Client: The target is the ribonuclease P protein component from Bacillales.

Target sequence: MQKEHRLRRRGDFRRTFRRGTSVANRQFVIYRSVRRDAGPVRIGVSVSKKVGNAVTRNRIKRLVKEIMRSWVNQLPEGTDIVLIARKPAADMDYHQMKSSLRHVAKKARLFQKRPEGPKTDSREGGSQ

Starting minibinder sequence: MSEAERRMRSFARLFNEAVEEGGTVYVIRYDREKEIFYLEGYDKNDDRFVLRVKKSDVPLFLSVMTELVEDKDEVELARKLMYEELAN

Co-folded model of the target and the binder:
């Protein structure tokens, strides 16, 4: 992943964790924060120590970065993204991981040229 | 019970059903000015179900989730995400 697309500063990770929207499926959590600038998307990847040993965690990091690199031109400008792998990700191969990441990224609205407003057909409080 | 708690129970039941079907996706957004969490989940048909939770009601909501959601790892993730938004 090119340097301009890497989220590297500790403060930027923390800012992303405390601001914006959290979206999760069983394998991944995505934190998203919109910056004030229109610079390139920046992506950070973290894998909890609970997920596995260093070999397992580094494998997951490598695969996630590869997948996100393949999508980088489809991701929104001026946005910081932090991806956290959950324990079930350890059992996935590349294809399974890409499918899961696409699913959660779509719900996080990451495949849009510009953000859209909330959907107007949502039900509040769940169904009866 | 209150209307707020009734809505929380409805959300939690839908969430539990979605999780039992192999997993759910949920979105947690916090509005700091209104002090309201906006929660979204999706069922097996990709139909969206939503809940608004006031900051003051977070303990009640998490109690309802603990009661009605069988997968406790999902309850703990919701707890973590909500409290992370409330931290400095």
């Amino acid at each position: 992943m090119q340097k301009e697309h890497r989220l590297r500063r500790r403060g930027d990770f923390r800012r992303t964790f405390r601001r914006g929207t959290s979206v999760a499926n069983r394998q991944f959590v995505i934190y998203r924060s919109v910056r004030r600038d229109a610079g390139p998307v920046r992506i950070g990847v973290s894998v909890s120590k609970k997920v596995g040993n260093a070999v397992t965690r580094n494998r997951i990091k490598r695969l996630v970065k590869e997948i996100m690199r393949s999508w980088v031109n489809q991701l929104p400008e001026g946005t910081d993204i932090v991806l956290i792998a959950r324990k079930p990700a350890a059992d996935m191969d590349y294809h399974q991981m890409k499918s899961s990441l696409r699913h959660v990224a779509k719900k996080a609205r990451l495949f849009q040229k510009r953000p859209e407003g909330p959907k107007t057909d949502s039900r509040e409080g769940g169904s009866q | 019970m209150s209307e707020a708690e009734r809505r929380m129970r409805s959300f939690a039941r839908l969430f539990n059903e979605a999780v039992e079907e192999g997993g759910t996706v949920y979105v947690i957004r916090y509005d700091r000015e209104k002090e309201i969490f906006y929660l979204e989940g999706y069922d097996k048909n990709d139909d969206r179900f939503v809940l608004r939770v006031k900051k003051s009601d977070v303990p009640l909501f998490l109690s309802v989730m603990t009661e009605l959601v069988e997968d406790k790892d999902e309850v703990e993730l919701a707890r973590k995400l909500m409290y992370e938004e409330l931290a400095n």

Consultant: Every gain, loss or lack of change described here, like every structure, is a computed estimate rather than a measurement.

Client: The first mutant carries F49I, in the binder's third strand. How does it fare?

Consultant: It is predicted to bind more weakly than the starting design, which remains the current lead. Binder F49 has no consistent contact with the target, and with isoleucine there the complex cannot be modelled reliably. The ring may support the binder's own fold, but the contacts do not explain the loss.

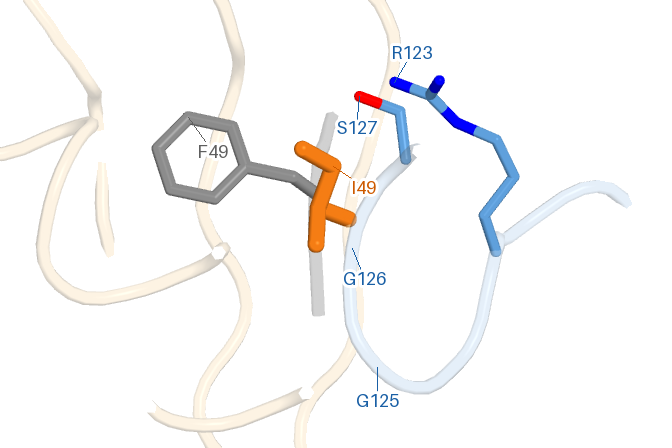
Binder F49I overlaid on the earlier pose near target R123, G125, G126 and S127, with the old side chain gray, the new one orange and target residues blue. In every panel, a dashed line is a polar contact in that particular model; only those that persist from model to model count as bonds in the text.

Client: What about V27A, in the binder's first strand?

Consultant: Predicted binding is weaker. Binder V27 rests against target V23, a hydrophobic pairing between two strands. Alanine has two fewer methyl groups and plausibly covers that spot less well, although the mutant's placement is too uncertain to show this.

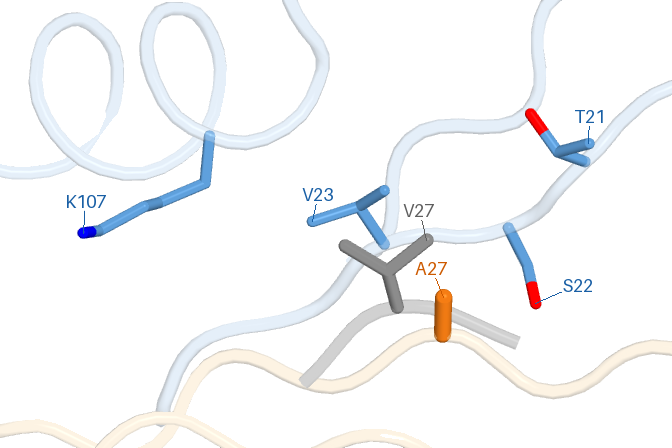
Binder V27A with target T21, S22, V23 and K107.

Client: And E84V, in the binder's third helix?

Consultant: That replacement is expected to reduce affinity. Binder E84 forms a hydrogen bond with target Y31, which a valine side chain cannot do. Losing that bond is a reasonable explanation, though the mutant gives no dependable binding geometry to inspect.

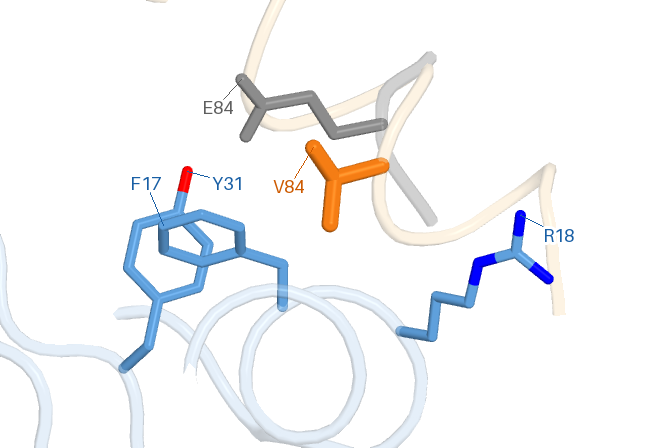
Binder E84V with target F17, R18 and Y31.

Client: Back at binder position 27, what does V27I do?

Consultant: It is inferior by the score, so the starting design is still the current lead. Valine contacts target V23, whereas the isoleucine mutant has no trustworthy placement. Isoleucine is also hydrophobic and only one carbon larger, so the cause is unclear.

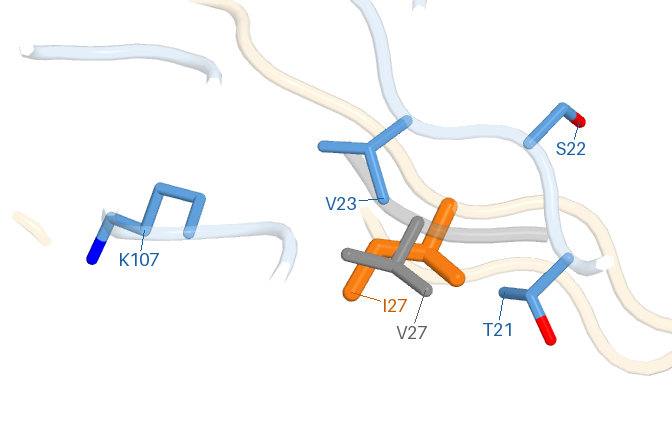
Binder V27I with target T21, S22, V23 and K107.

Client: What happens with T24W, in the loop leading into the binder's first strand?

Consultant: This mutant is predicted to bind far more tightly and becomes the current lead. The small threonine only grazes target A24, N25 and R26, while tryptophan lies against N25 and R26. Binder V25 gives up its own contact with target N25. The likely benefit is that a broad, flat ring covers surface that threonine can hardly reach, where the target's strand runs into a loop.

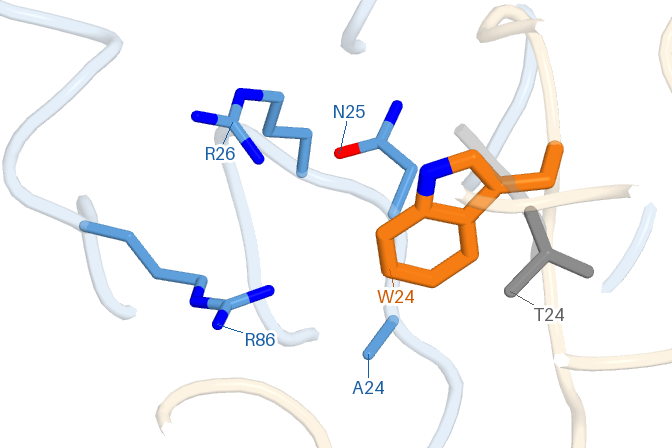
Binder T24W with target A24, N25, R26 and R86.

Client: On that background, how does Y26L in the binder's first strand compare?

Consultant: Predicted binding is stronger, making T24W/Y26L the current lead. Tyrosine and leucine both form a main-chain hydrogen bond with target A24. The tyrosine's packing against that alanine disappears, and binder W24 now contacts it instead. Binder R29 and L77 lose contact with target T21 and V29, respectively. A less bulky side chain may let the tryptophan settle more closely.

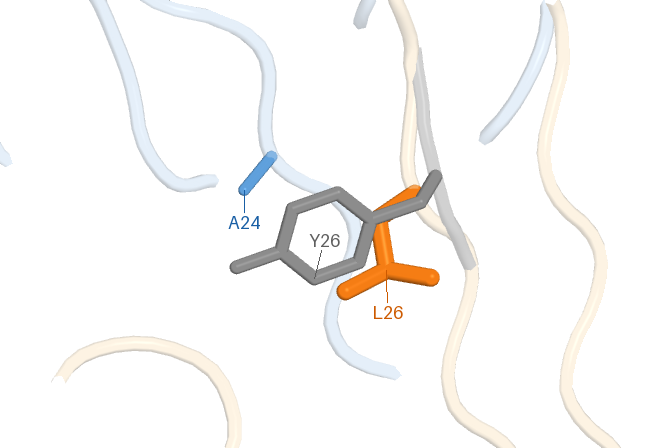
Binder Y26L with target A24.

Client: What if W24T puts threonine back in the binder's loop?

Consultant: The mutant is predicted to bind far more weakly, so tryptophan stays. Close packing against target A24, N25 and R26 dwindles to a glancing touch. Binder V19 gains a backbone hydrogen bond to target R26, and binder L77 regains target V29, but these apparently cannot replace the ring.

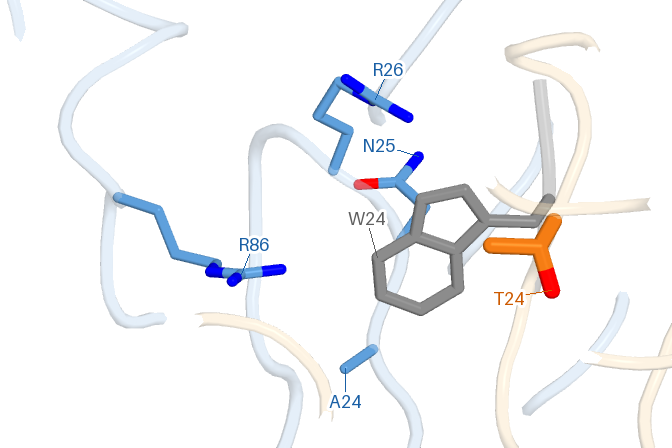
Binder W24T with target A24, N25, R26 and R86.

Client: How about L81R, in the binder's third helix?

Consultant: Predicted binding is about the same, and the current lead keeps leucine. Binder L81 sits against target S22 and Y31. Arginine retains the S22 contact and adds hydrogen bonds to that residue, including its backbone, but no longer packs against Y31. Binder L77 also reaches target V29, while binder E85 contacts target R18 and bonds to the backbone of target G20. The gains may merely offset the lost packing and the cost of drawing a charged group out of water.

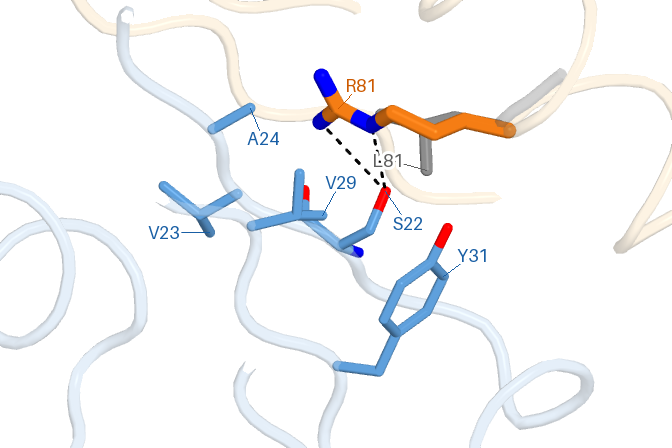
Binder L81R with target S22, V23, A24, V29 and Y31.

Client: What does W24Y do in the binder's loop?

Consultant: It leaves expected affinity essentially unchanged, and is not carried forward. Tyrosine covers target N25 and R26, though not A24, and forms hydrogen bonds with target R86 and the N25 backbone. Target R26 gains a backbone hydrogen bond from binder V19 and a salt bridge with binder E74, and binder L77 meets target V29. Since the extra bonds bring no net advantage, the aromatic face shared with tryptophan probably matters most.

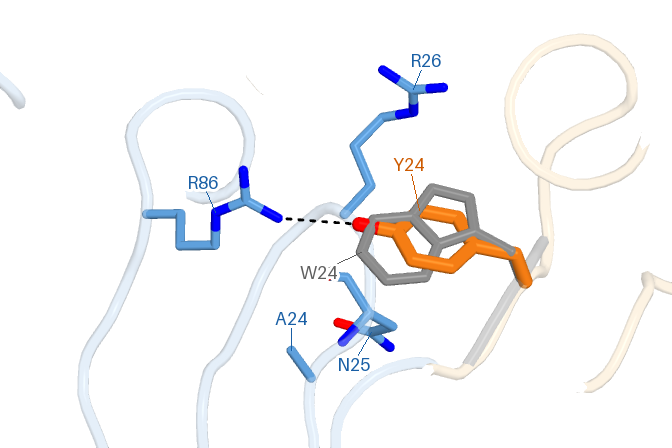
Binder W24Y with target A24, N25, R26 and R86.

Client: And W24P at the same position?

Consultant: It is inferior to the current lead by the score. Of tryptophan's three target partners, proline keeps only R26. Binder V25 also loses target H103, although binder L77 picks up target V29. Proline's small ring presumably covers too little surface, and its constrained backbone may disturb the adjoining strand.

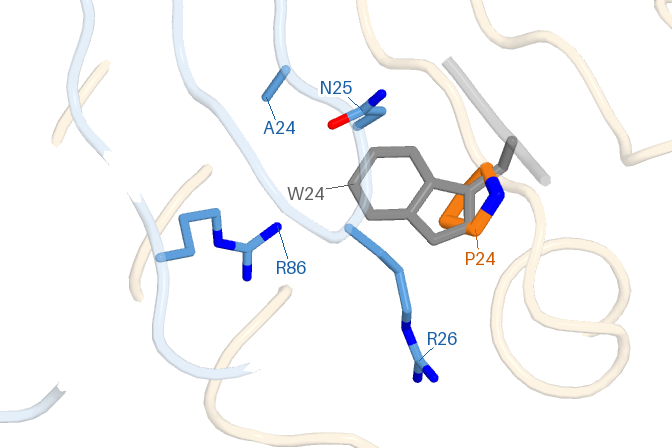
Binder W24P with target A24, N25, R26 and R86.

Client: What is the result for L77E, in the binder's third helix?

Consultant: It is expected to reduce affinity greatly, so leucine is retained. Binder L77 lies against target R86. Glutamate keeps that contact and adds a salt bridge, yet the binder shifts and its L81 loses contact with target S22. Binder E74 already pairs with that arginine in the starting design, so another acid may add little while putting charge where a nonpolar side chain fits better.

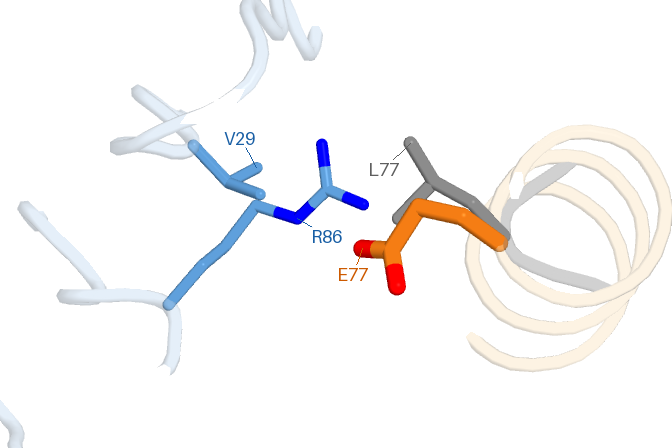
Binder L77E with target V29 and R86, the old binder overlaid on the new pose.

Client: Further along that helix, what about E85K?

Consultant: This mutant is predicted to bind more tightly, and T24W/Y26L/E85K becomes the current lead. Glutamate only skims target F17 through G20. Lysine forms hydrogen bonds with target S22 and the backbones of target F17 and G20. The binder repositions, and its R29 regains contact with target T21. Backbone carbonyls near the end of a target helix probably suit lysine's positive, hydrogen-donating tip better than a carboxylate.

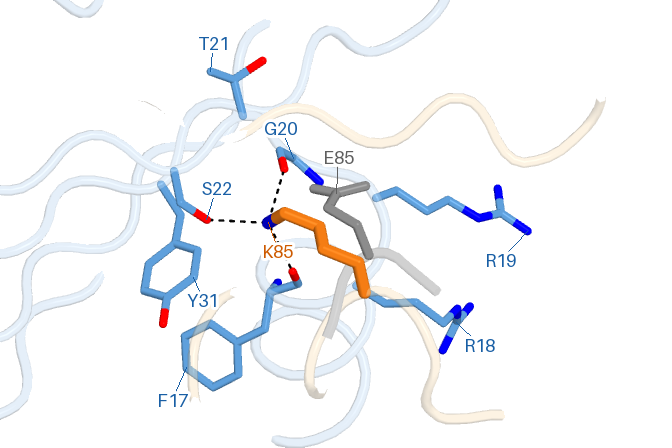
Binder E85K with target F17, R18, R19, G20, T21, S22 and Y31.

Client: How does K85I at that binder position compare?

Consultant: Predicted binding is weaker, and lysine stays. Isoleucine cannot make lysine's hydrogen bonds and scarcely reaches target F17, R18 and S22. The binder moves, and its E84 stops packing against target Y31. Binder R32 is no longer near the like charges of target R18 and R19, but that relief seems too small to compensate.

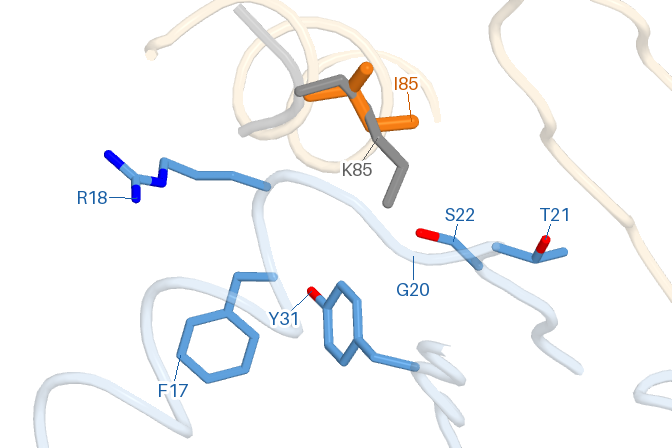
Binder K85I with target F17, R18, G20, T21, S22 and Y31.

Client: What does V27I do in the first strand of the current lead?

Consultant: Here it is about level by the score, and valine is kept. Both side chains contact target V23, while the mutant loses the contact between binder R29 and target T21. The same replacement is unfavorable in the starting design, so its effect depends on context. Perhaps a better anchored interface tolerates the extra bulk.

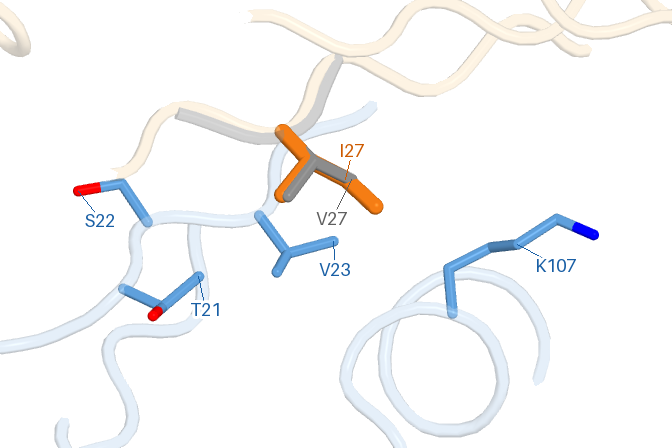
Binder V27I with target T21, S22, V23 and K107.

Client: And L26M, next to it in the binder?

Consultant: Expected affinity is much the same, so leucine remains. The main-chain hydrogen bond to target A24 persists, and binder L77 and L81 gain contact with target V29 without a clear benefit. This position appears to work mainly through its backbone, with either nonaromatic side chain leaving room for binder W24.

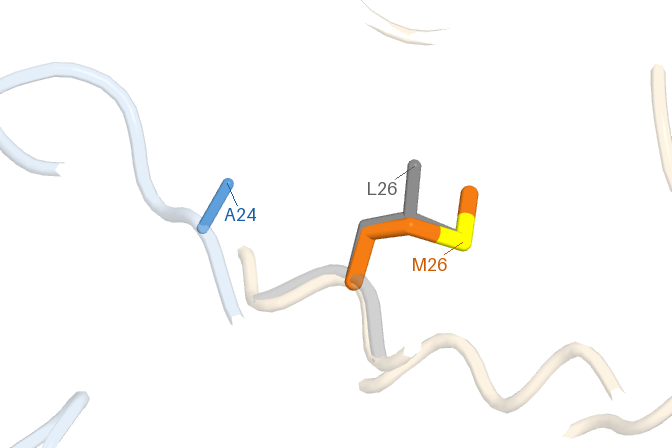
Binder L26M with target A24, the old binder overlaid on the new pose.

Client: What about V25T, in the same binder strand?

Consultant: Predicted binding hardly changes, and the current lead stands. Threonine rests against target H103 and K107 just as valine does. The two have a similar branched shape, which suggests that shape counts for more here than a fully nonpolar surface.

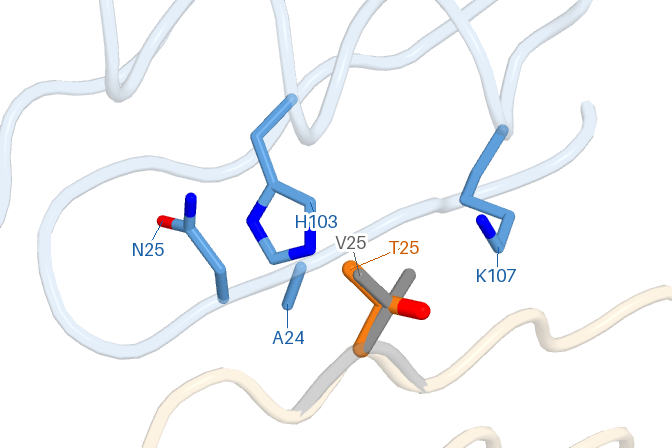
Binder V25T with target A24, N25, H103 and K107, the old binder overlaid on the new pose.

Client: Which design comes out best overall?

Consultant: The T24W/Y26L/E85K mutant, which is predicted to bind far more tightly than the starting design and has a confidently modelled interface.

Its sequence is: MSEAERRMRSFARLFNEAVEEGGWVLVIRYDREKEIFYLEGYDKNDDRFVLRVKKSDVPLFLSVMTELVEDKDEVELARKLMYEKLAN

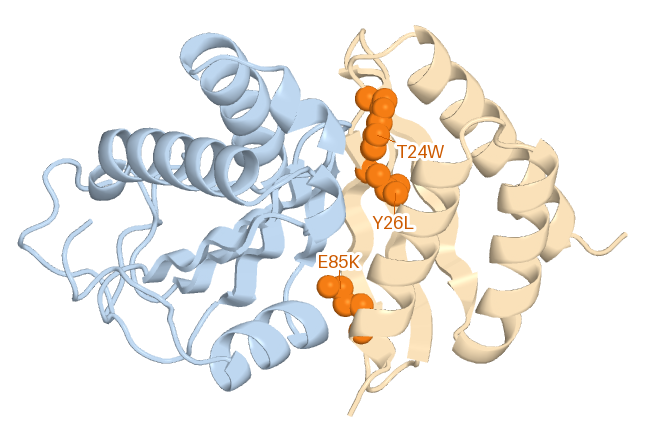
The whole final complex, with the target pale blue, the binder pale orange and the side chains changed by T24W/Y26L/E85K as orange spheres.

Client: So what does this target want from a binder?

Consultant: The predictions favor a binder strand that pairs, through the backbones of positions 26 and 28, with target A24 and S22. They favor tryptophan or tyrosine at binder position 24 to cover target N25 and R26, and leucine or methionine over tyrosine at binder position 26. Valine or threonine suits binder position 25, facing target H103 and K107, and binder Y42 and D46 also engage that lysine. Against target V23, valine is the safest choice at binder position 27.

In the binder's third helix, the favored pattern is L77 and the salt-bridging E74 against target R86, leucine or arginine at binder position 81, E84 bonding to target Y31, and K85 donating hydrogen bonds to target F17, G20 and S22.

Within the binder, the predictions argue against threonine or proline at 24, alanine at 27, isoleucine at 49, glutamate at 77, valine at 84, and glutamate or isoleucine at 85. They also caution against trading nonpolar packing for an extra salt bridge or hydrogen bond, which does not by itself make predicted binding stronger.